The target is an HTH asnC-type domain-containing protein from Actinomycetes.

Target sequence: MDEVDSAIVHHLQLDGRLSNRALAEKLGIAPSTCLERTRLLHRRGIIQGYRAQVSLRALNRPVQAMVATQIRPLRREVVAAFEKSVTQLPEVVSVYTMAGSDDFLVHVTAQDIDHLHAFLLDHFTERREIISFRTSIIYQHLTNPALGPLPPTAEQRT

Starting minibinder: SSNEEKRKELIKKVAEYYLKGLEKGDEEYFQKAFSQIREFAEGDRKLYRELGKDLLAYAKRVRQ

Modelled complex:
């Protein structure tokens, strides 16, 4: 990715609804060049799509928790079944498959504390593969709105 | 007393912790409530779930 591509990615992460003309103006390049480069970023899978960001509170999901989960046995089919089942639950935002003492971190949203606990009772307590889980309330989730490429490592510079 | 009466006494006891957890916003109270249910259930996961649901229902009724 060169400097033009990085700038396109930067501005589109901040405002995905920018017109091609507005983007080209910000970059100081011709609109035809901007359009061609943006289309290439899509074809290369560098820009993977556009999504609305929606308030969790507006979706009646004001409570957030991270559920650290250990499962046994660590067999491919058990792992896949767990991942599939939890990602289908409407309360679940995301699942992180971990190396280390926890096997998964499950990001859950709920209406209130009662709902969170009912959710855990309904979906975590009777699953035989789950040998333990612990829950931490998430009070704040801050994100970086625009990510740029990190510089190459020494090994990558060949 | 009966097994049902033992369950009701457990729920009333642990509900005090759960309600305190809601009042104070303190995870230790929730953990204390559910750990006592887990101890009572002695590894019976179905019983633990049932008692947990009874706790939630009872605590909701008390708050009405």
């Amino acid at each position: 990715m060169d400097e033009v591509d990085s700038a396109i990615v930067h501005h589109l992460q901040l405002d995905g609804r920018l017109s091609n003309r507005a983007l080209a103006e910000k970059l100081g390049i011709a609109p035809s060049t901007c359009l061609e480069r943006t289309r290439l970023l899509h074809r290369r899978g560098i820009i993977q799509g556009y999504r609305a960001q929606v308030s969790l509170r507006a979706l009646n999901r004001p409570v957030q928790a991270m559920v650290a989960t250990q499962i046994r046995p660590l067999r491919r089919e058990v792992v896949a079944a767990f991942e599939k089942s939890v990602t289908q639950l409407p309360e679940v935002v995301s699942v992180y498959t971990m190396a280390g003492s926890d096997d998964f971190l499950v990001h859950v949203t709920a209406q209130d504390i009662d709902h969170l606990h009912a959710f855990l009772l309904d979906h975590f307590t009777e699953r035989r593969e789950i040998i333990s889980f612990r829950t931490s309330i998430i009070y704040q989730h801050l994100t970086n709105p625009a990510l740029g490429p990190l510089p190459p490592t020494a090994e990558q510079r060949t | 007393s009966s097994n049902e009466e033992k369950r009701k006494e457990l729920i009333k006891k642990v509900a005090e912790y759960y309600l305190k957890g809601l009042e104070k916003g303190d995870e230790e109270y929730f953990q204390k409530a559910f750990s006592q249910i887990r101890e009572f259930a002695e590894g019976d996961r179905k019983l633990y779930r049932e008692l947990g649901k009874d706790l939630l229902a009872y605590a909701k009724r008390v708050r009405q």

All structures and binding effects described here come from computation, not measurement.

Problem: The binder's K53, in helix 3, rests against the target's L121 and forms a salt bridge with its D122. What does K53->Y do?

Solution: Computed binding goes down sharply, with no reliable placement on the target. Losing the charge pair may contribute. The starting design remains the parent sequence, on which mutants are built until one improves on it.

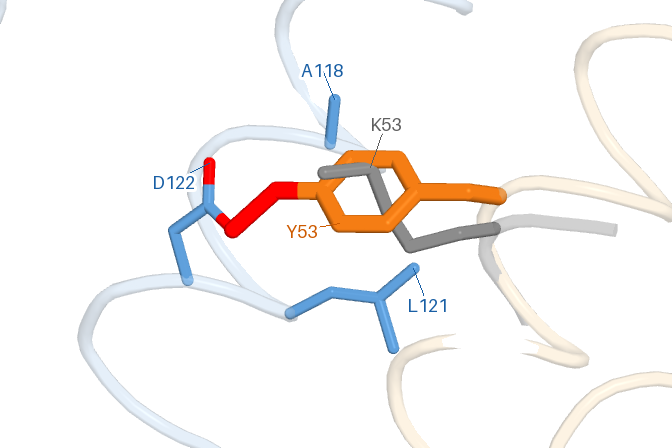
K53->Y near target A118, L121 and D122, with the old side chain gray, the new one orange and target residues blue. Throughout, dashed lines are the polar contacts of just the one model drawn; some don't hold up in repeat predictions, and the text doesn't count them.

Problem: The binder's K46, in helix 3, only grazes target E126. How does K46->R fare?

Solution: Predicted binding is essentially unchanged, so K46 stays. Arginine keeps the charge and makes the same marginal contact.

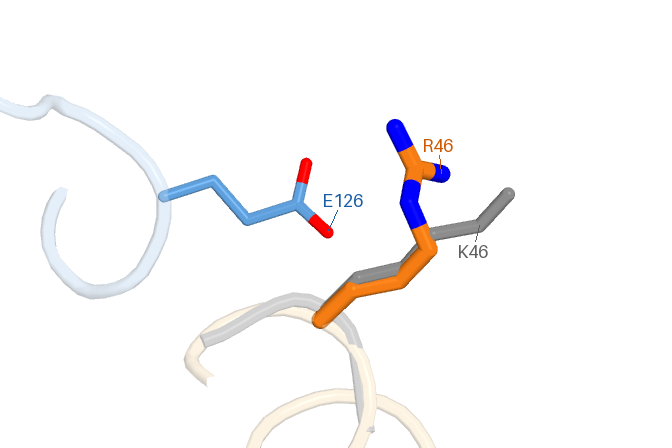
K46->R near target E126.

Problem: The binder's R45 hydrogen-bonds to the target backbone at T125 and I130 and leans on E126 in that loop. Binder R63, also in helix 3, pairs with target D114. What follows from R45->H + R63->I?

Solution: The pair is predicted to weaken binding greatly, leaving no dependable pose. Histidine lacks arginine's reach and isoleucine cannot form a salt bridge, so either could be responsible.

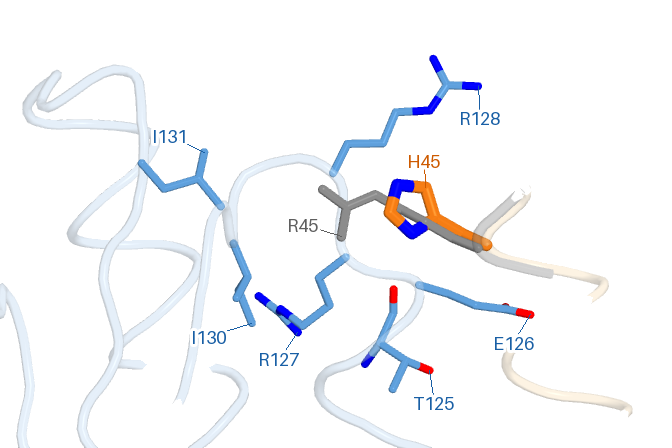
R45->H overlaid on the parent's pose, by the target loop from T125 to I131.

Problem: The binder's Y48, in helix 3, lies against target L121 and T125, while K46 skims E126. What about K46->L + Y48->K?

Solution: Computed binding goes far down, and the placement becomes uncertain. Replacing a ring with a charge beside L121 may be costly, but the mutations are not separated.

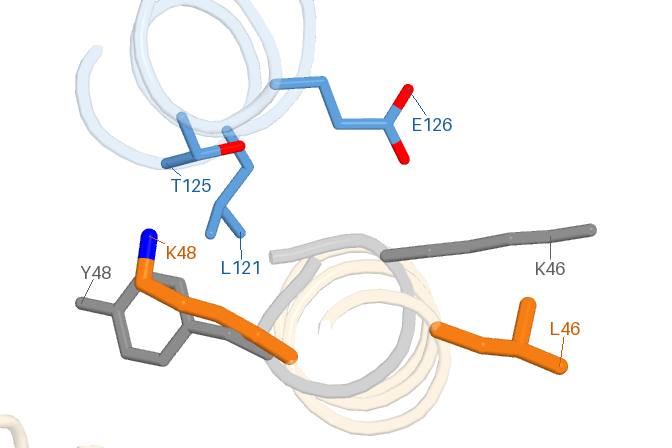
K46->L + Y48->K overlaid on the parent's pose, near target L121, T125 and E126.

Problem: The binder's Y18, in helix 1, hydrogen-bonds to target D114 and H117 and rests on H117. F30, in binder helix 2, covers target I113 and H117. What is the effect of Y18->F + F30->M?

Solution: Predicted binding weakens severely, and no convincing complex emerges. The mutant gives up both a hydrogen-bonding hydroxyl and a flat packing surface, and either might matter.

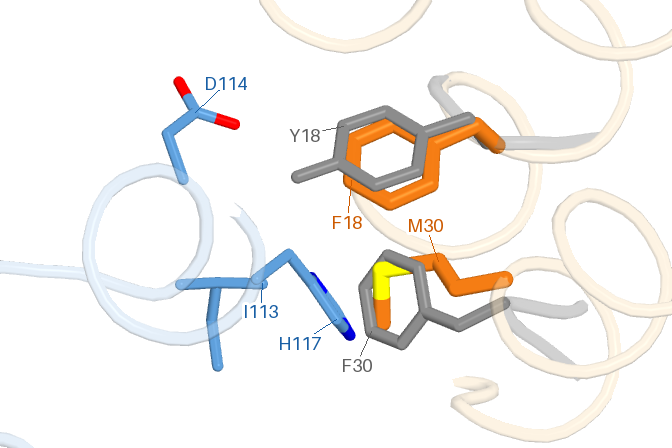
Y18->F + F30->M overlaid on the parent's pose, near target I113, D114 and H117.

Problem: One turn from Y18 and its bonds to target D114 and H117, the binder's L22 touches target I113. How does Y18->Q + L22->Y do?

Solution: Computed binding drops steeply, without a trustworthy pose. Glutamine may not reproduce the ring's packing, or tyrosine may crowd I113.

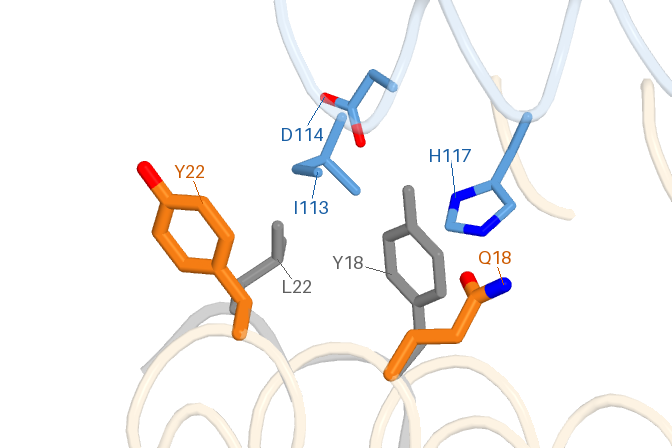
Y18->Q + L22->Y overlaid on the parent's pose, near target I113, D114 and H117.

Problem: The binder's Y48 and K53 both touch target L121, with Y48 also meeting T125 and K53 pairing with D122. What comes of Y48->M + K53->R?

Solution: This mutant is predicted to weaken binding greatly and has no settled placement. Keeping the charge at 53 is not enough here, though the lost ring and the larger arginine are both possible causes.

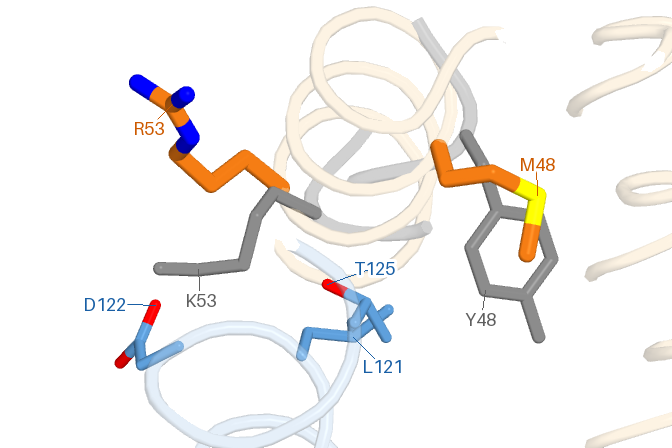
Y48->M + K53->R overlaid on the parent's pose, near target L121, D122 and T125.

Problem: The binder's R49, in helix 3, contacts target L121 and E126, hydrogen-bonds to the L121 backbone and forms a salt bridge with D122. What does R49->M do?

Solution: Computed binding goes down. Methionine lies against target T125 and E126 but makes neither polar link. Binder R45 gains contact with target R128 but loses its bond to I130, and binder L56 leaves target L121. This acidic patch probably prefers a positive partner.

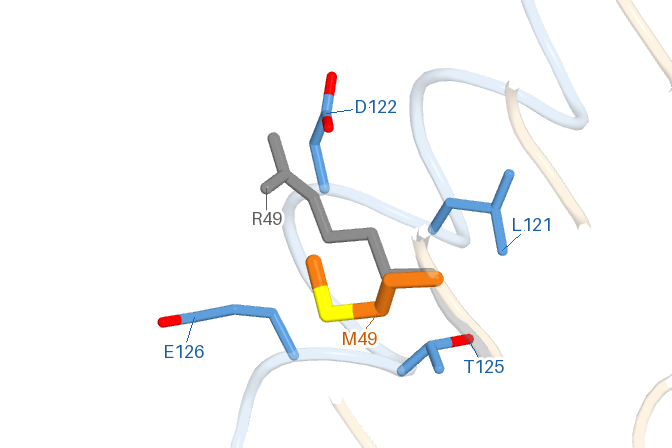
R49->M near target L121, D122, T125 and E126.

Problem: The binder's R45 holds the target backbone at T125 and I130, and K46 brushes E126. What happens with R45->Y + K46->R?

Solution: Predicted binding falls heavily, with no reliable pose. Since K46->R alone was neutral, the likely cause is tyrosine at 45, which cannot donate several hydrogen bonds as arginine does.

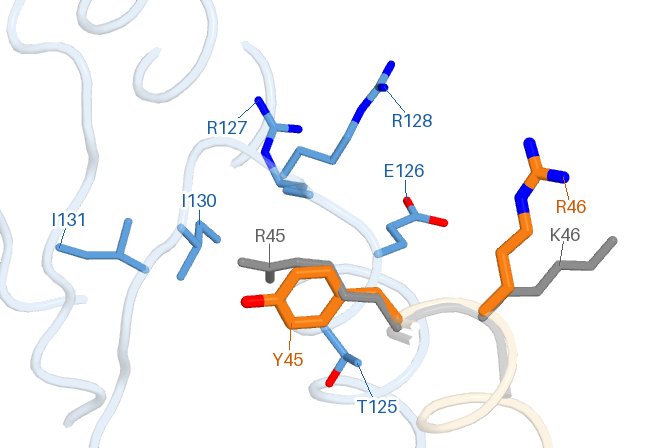
R45->Y + K46->R by the target loop from T125 to I131.

Problem: The binder's L22 meets target I113, and F34, in binder helix 2, lies across target H117 and L121. How does L22->R + F34->D fare?

Solution: Computed binding goes down a long way, and the docking is uncertain. Both mutations put charges into largely nonpolar contacts, which is probably unfavorable.

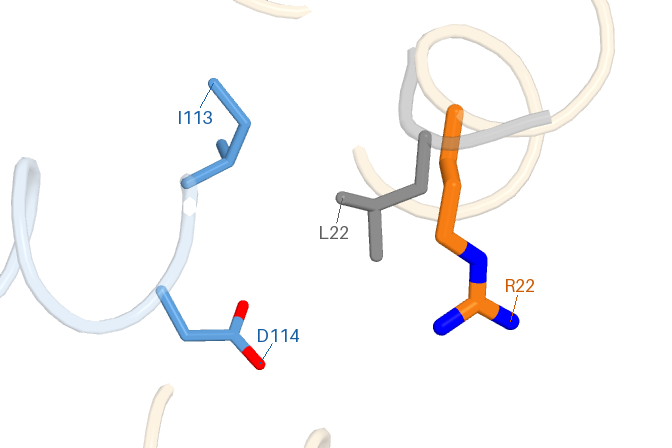
L22->R overlaid on the parent's pose, near target I113 and D114.

Problem: The binder's R49 and R63 form salt bridges with target D122 and D114, respectively. What is the result of R49->Y + R63->K?

Solution: A large weakening of binding is predicted, with no credible pose. Position 49 loses its charge, and the shorter lysine at 63 may reach D114 less well. Their shares cannot be told apart.

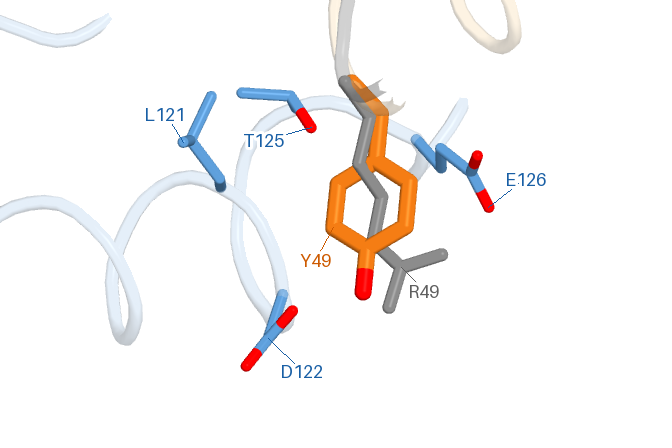
R49->Y overlaid on the parent's pose, near target L121, D122, T125 and E126.

Problem: The binder's F30 spans target I113 and H117. What does F30->V do?

Solution: Computed binding goes down sharply, and no dependable complex forms. Valine is also hydrophobic, but is probably too small to cover both residues.

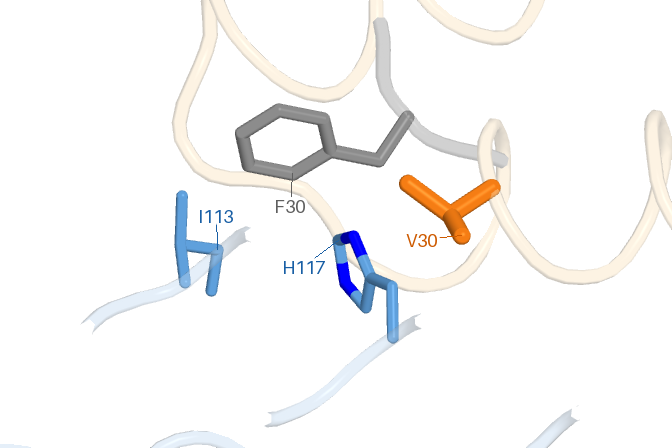
F30->V near target I113 and H117.

Problem: The binder's R45 donates hydrogen bonds to the target backbone on either side of E126. What about R45->E?

Solution: The mutation is predicted to weaken binding severely, leaving the placement in doubt. Glutamate cannot donate to backbone carbonyls and may be repelled by E126.

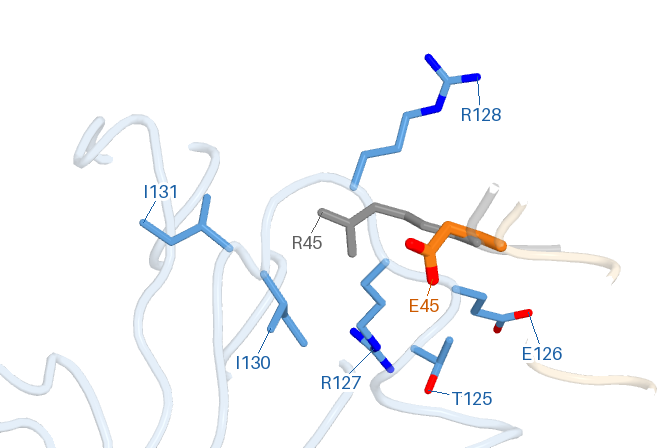
R45->E by the target loop from T125 to I131.

Problem: The binder's R49 bonds to the backbone of target L121, pairs with D122 and touches E126. How does R49->K fare?

Solution: Computed binding goes up, and this mutant becomes the parent sequence. Lysine still contacts target L121 and E126, but trades arginine's polar links for a salt bridge with E126. Binder K53 also gains contact with target A118. A slimmer positive side chain seems to fit this patch better.

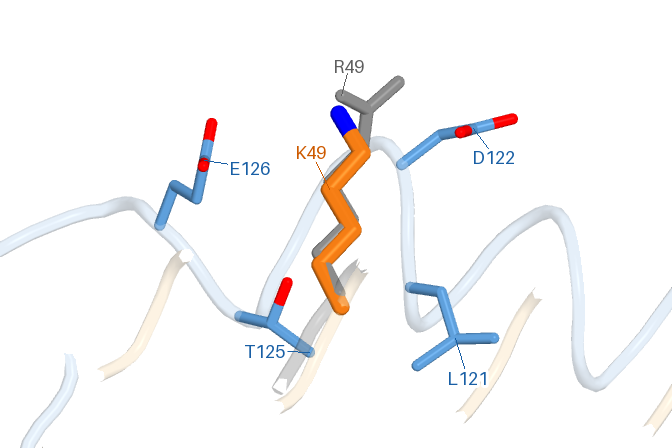
R49->K near target L121, D122, T125 and E126.

Problem: In binder helix 2, E27 hydrogen-bonds to the backbone of I137 in a target strand, while R38 has no lasting target contact. What follows from E27->D + R38->F?

Solution: Together they are predicted to strengthen binding, and both enter the parent sequence. D27 keeps the hydrogen bond and also packs against I137, while F38 makes no steady contact. The shorter acid may sit more snugly, but neither mutation can be credited alone.

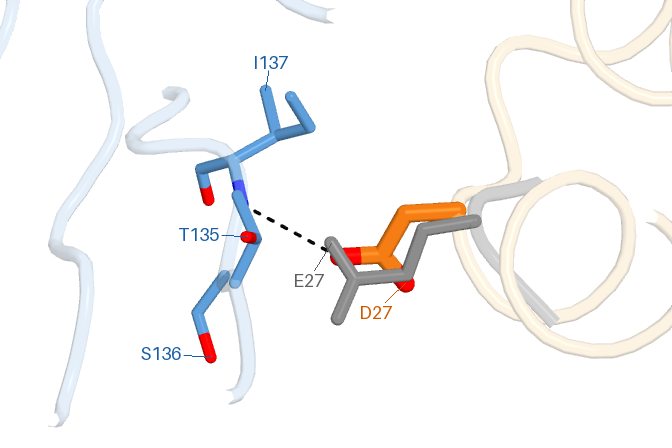
E27->D near target T135, S136 and I137.

Problem: The binder's Y48 rests on target L121 and T125, and in this parent sequence K49 pairs with both D122 and E126. What does Y48->W + K49->P do?

Solution: Computed binding goes far down, without a trustworthy pose. Proline removes the charge and may distort helix 3, and tryptophan may be too bulky.

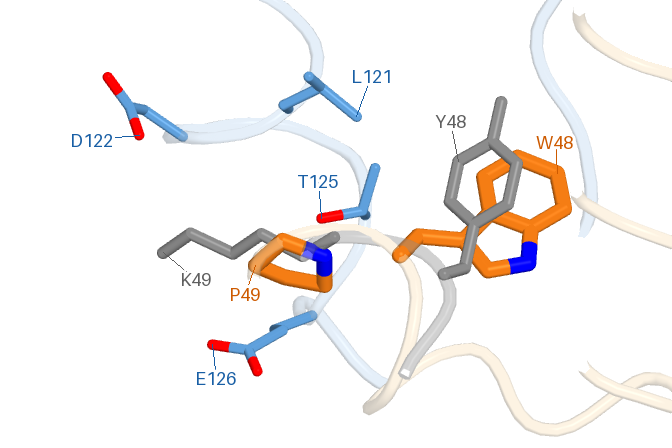
Y48->W + K49->P overlaid on the parent's pose, near target L121, D122, T125 and E126.

Problem: The binder's R45 now hydrogen-bonds to the target backbone at T125, R127 and I130. What is the effect of R45->N?

Solution: Predicted binding weakens greatly. Asparagine keeps only the bond to T125, and binder F34 loses touch with target L121. This loop apparently needs arginine's length as well as its hydrogen-bond donors.

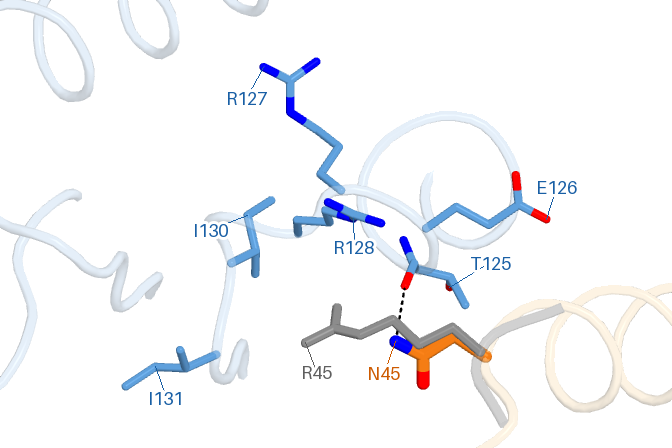
R45->N by the target loop from T125 to I131.

Problem: The binder's K53 now touches target A118 and L121 and pairs with D122. What does K53->Y do in this parent sequence?

Solution: Computed binding goes up, and Y53 is carried forward. The ring lies against target A118, L121 and D122 and hydrogen-bonds to D122, although binder L56 loses contact with L121. The same mutation was very costly in the starting design, so the lost salt bridge cannot be the whole explanation there. Perhaps K49, serving both target acids, frees position 53 for packing, but D27 and F38 are also new, and the contacts do not settle the reason.

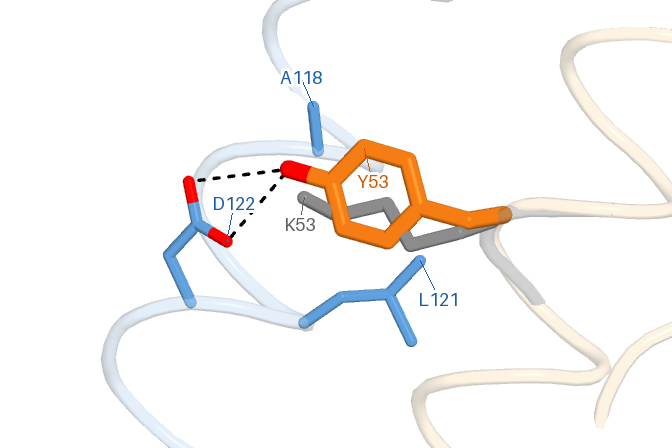
K53->Y near target A118, L121 and D122.

Problem: The binder's F34 lies across target H117 and L121. How does F34->V fare?

Solution: It is predicted to weaken binding greatly, so F34 stays. Valine makes no steady target contact. Binder L56 regains target L121, but Y18 loses its bond to D114, D27 its bond to I137, and F30 its contact with I113. The ring probably helps seat the whole interface.

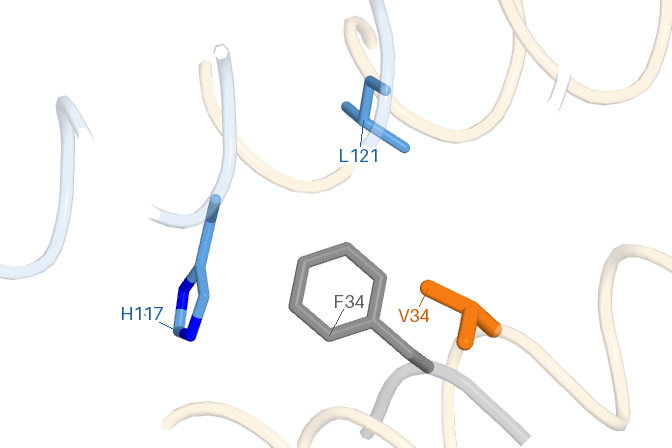
F34->V near target H117 and L121.

The best design carries E27->D + R38->F + R49->K + K53->Y. Its predicted binding is far stronger than that of the starting design, and its interface is modelled with confidence.

Final sequence: SSNEEKRKELIKKVAEYYLKGLEKGDDEYFQKAFSQIFEFAEGDRKLYKELGYDLLAYAKRVRQ

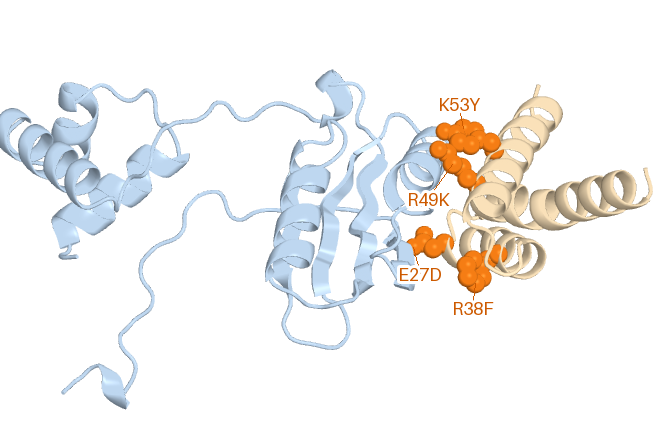
The final complex, with the target pale blue, the binder pale orange and side chains that differ from the start as orange spheres.

The predictions favor a binder that covers the target's helical face from I113 to L121 with large, mostly aromatic side chains. Binder F30 and F34 have the clearest support, since valine at either position is very costly. Y18, L22, Y48 and R63 also contact the target, but were changed only in double mutants, so their individual importance is less certain.

Around that face, the predictions favor arginine at binder position 45 for the backbone of the target's T125 to I130 loop, and lysine at 49 for target D122 and E126. Tyrosine at 53 suits target A118, L121 and D122, but helped only with K49, D27 and F38 present. Aspartate at 27 fits the target strand at I137, though its benefit is not separated from that of F38. The changes to avoid are shrinking the central rings, replacing R45, removing the positive charge at 49 and, probably, putting charges into the nonpolar contacts.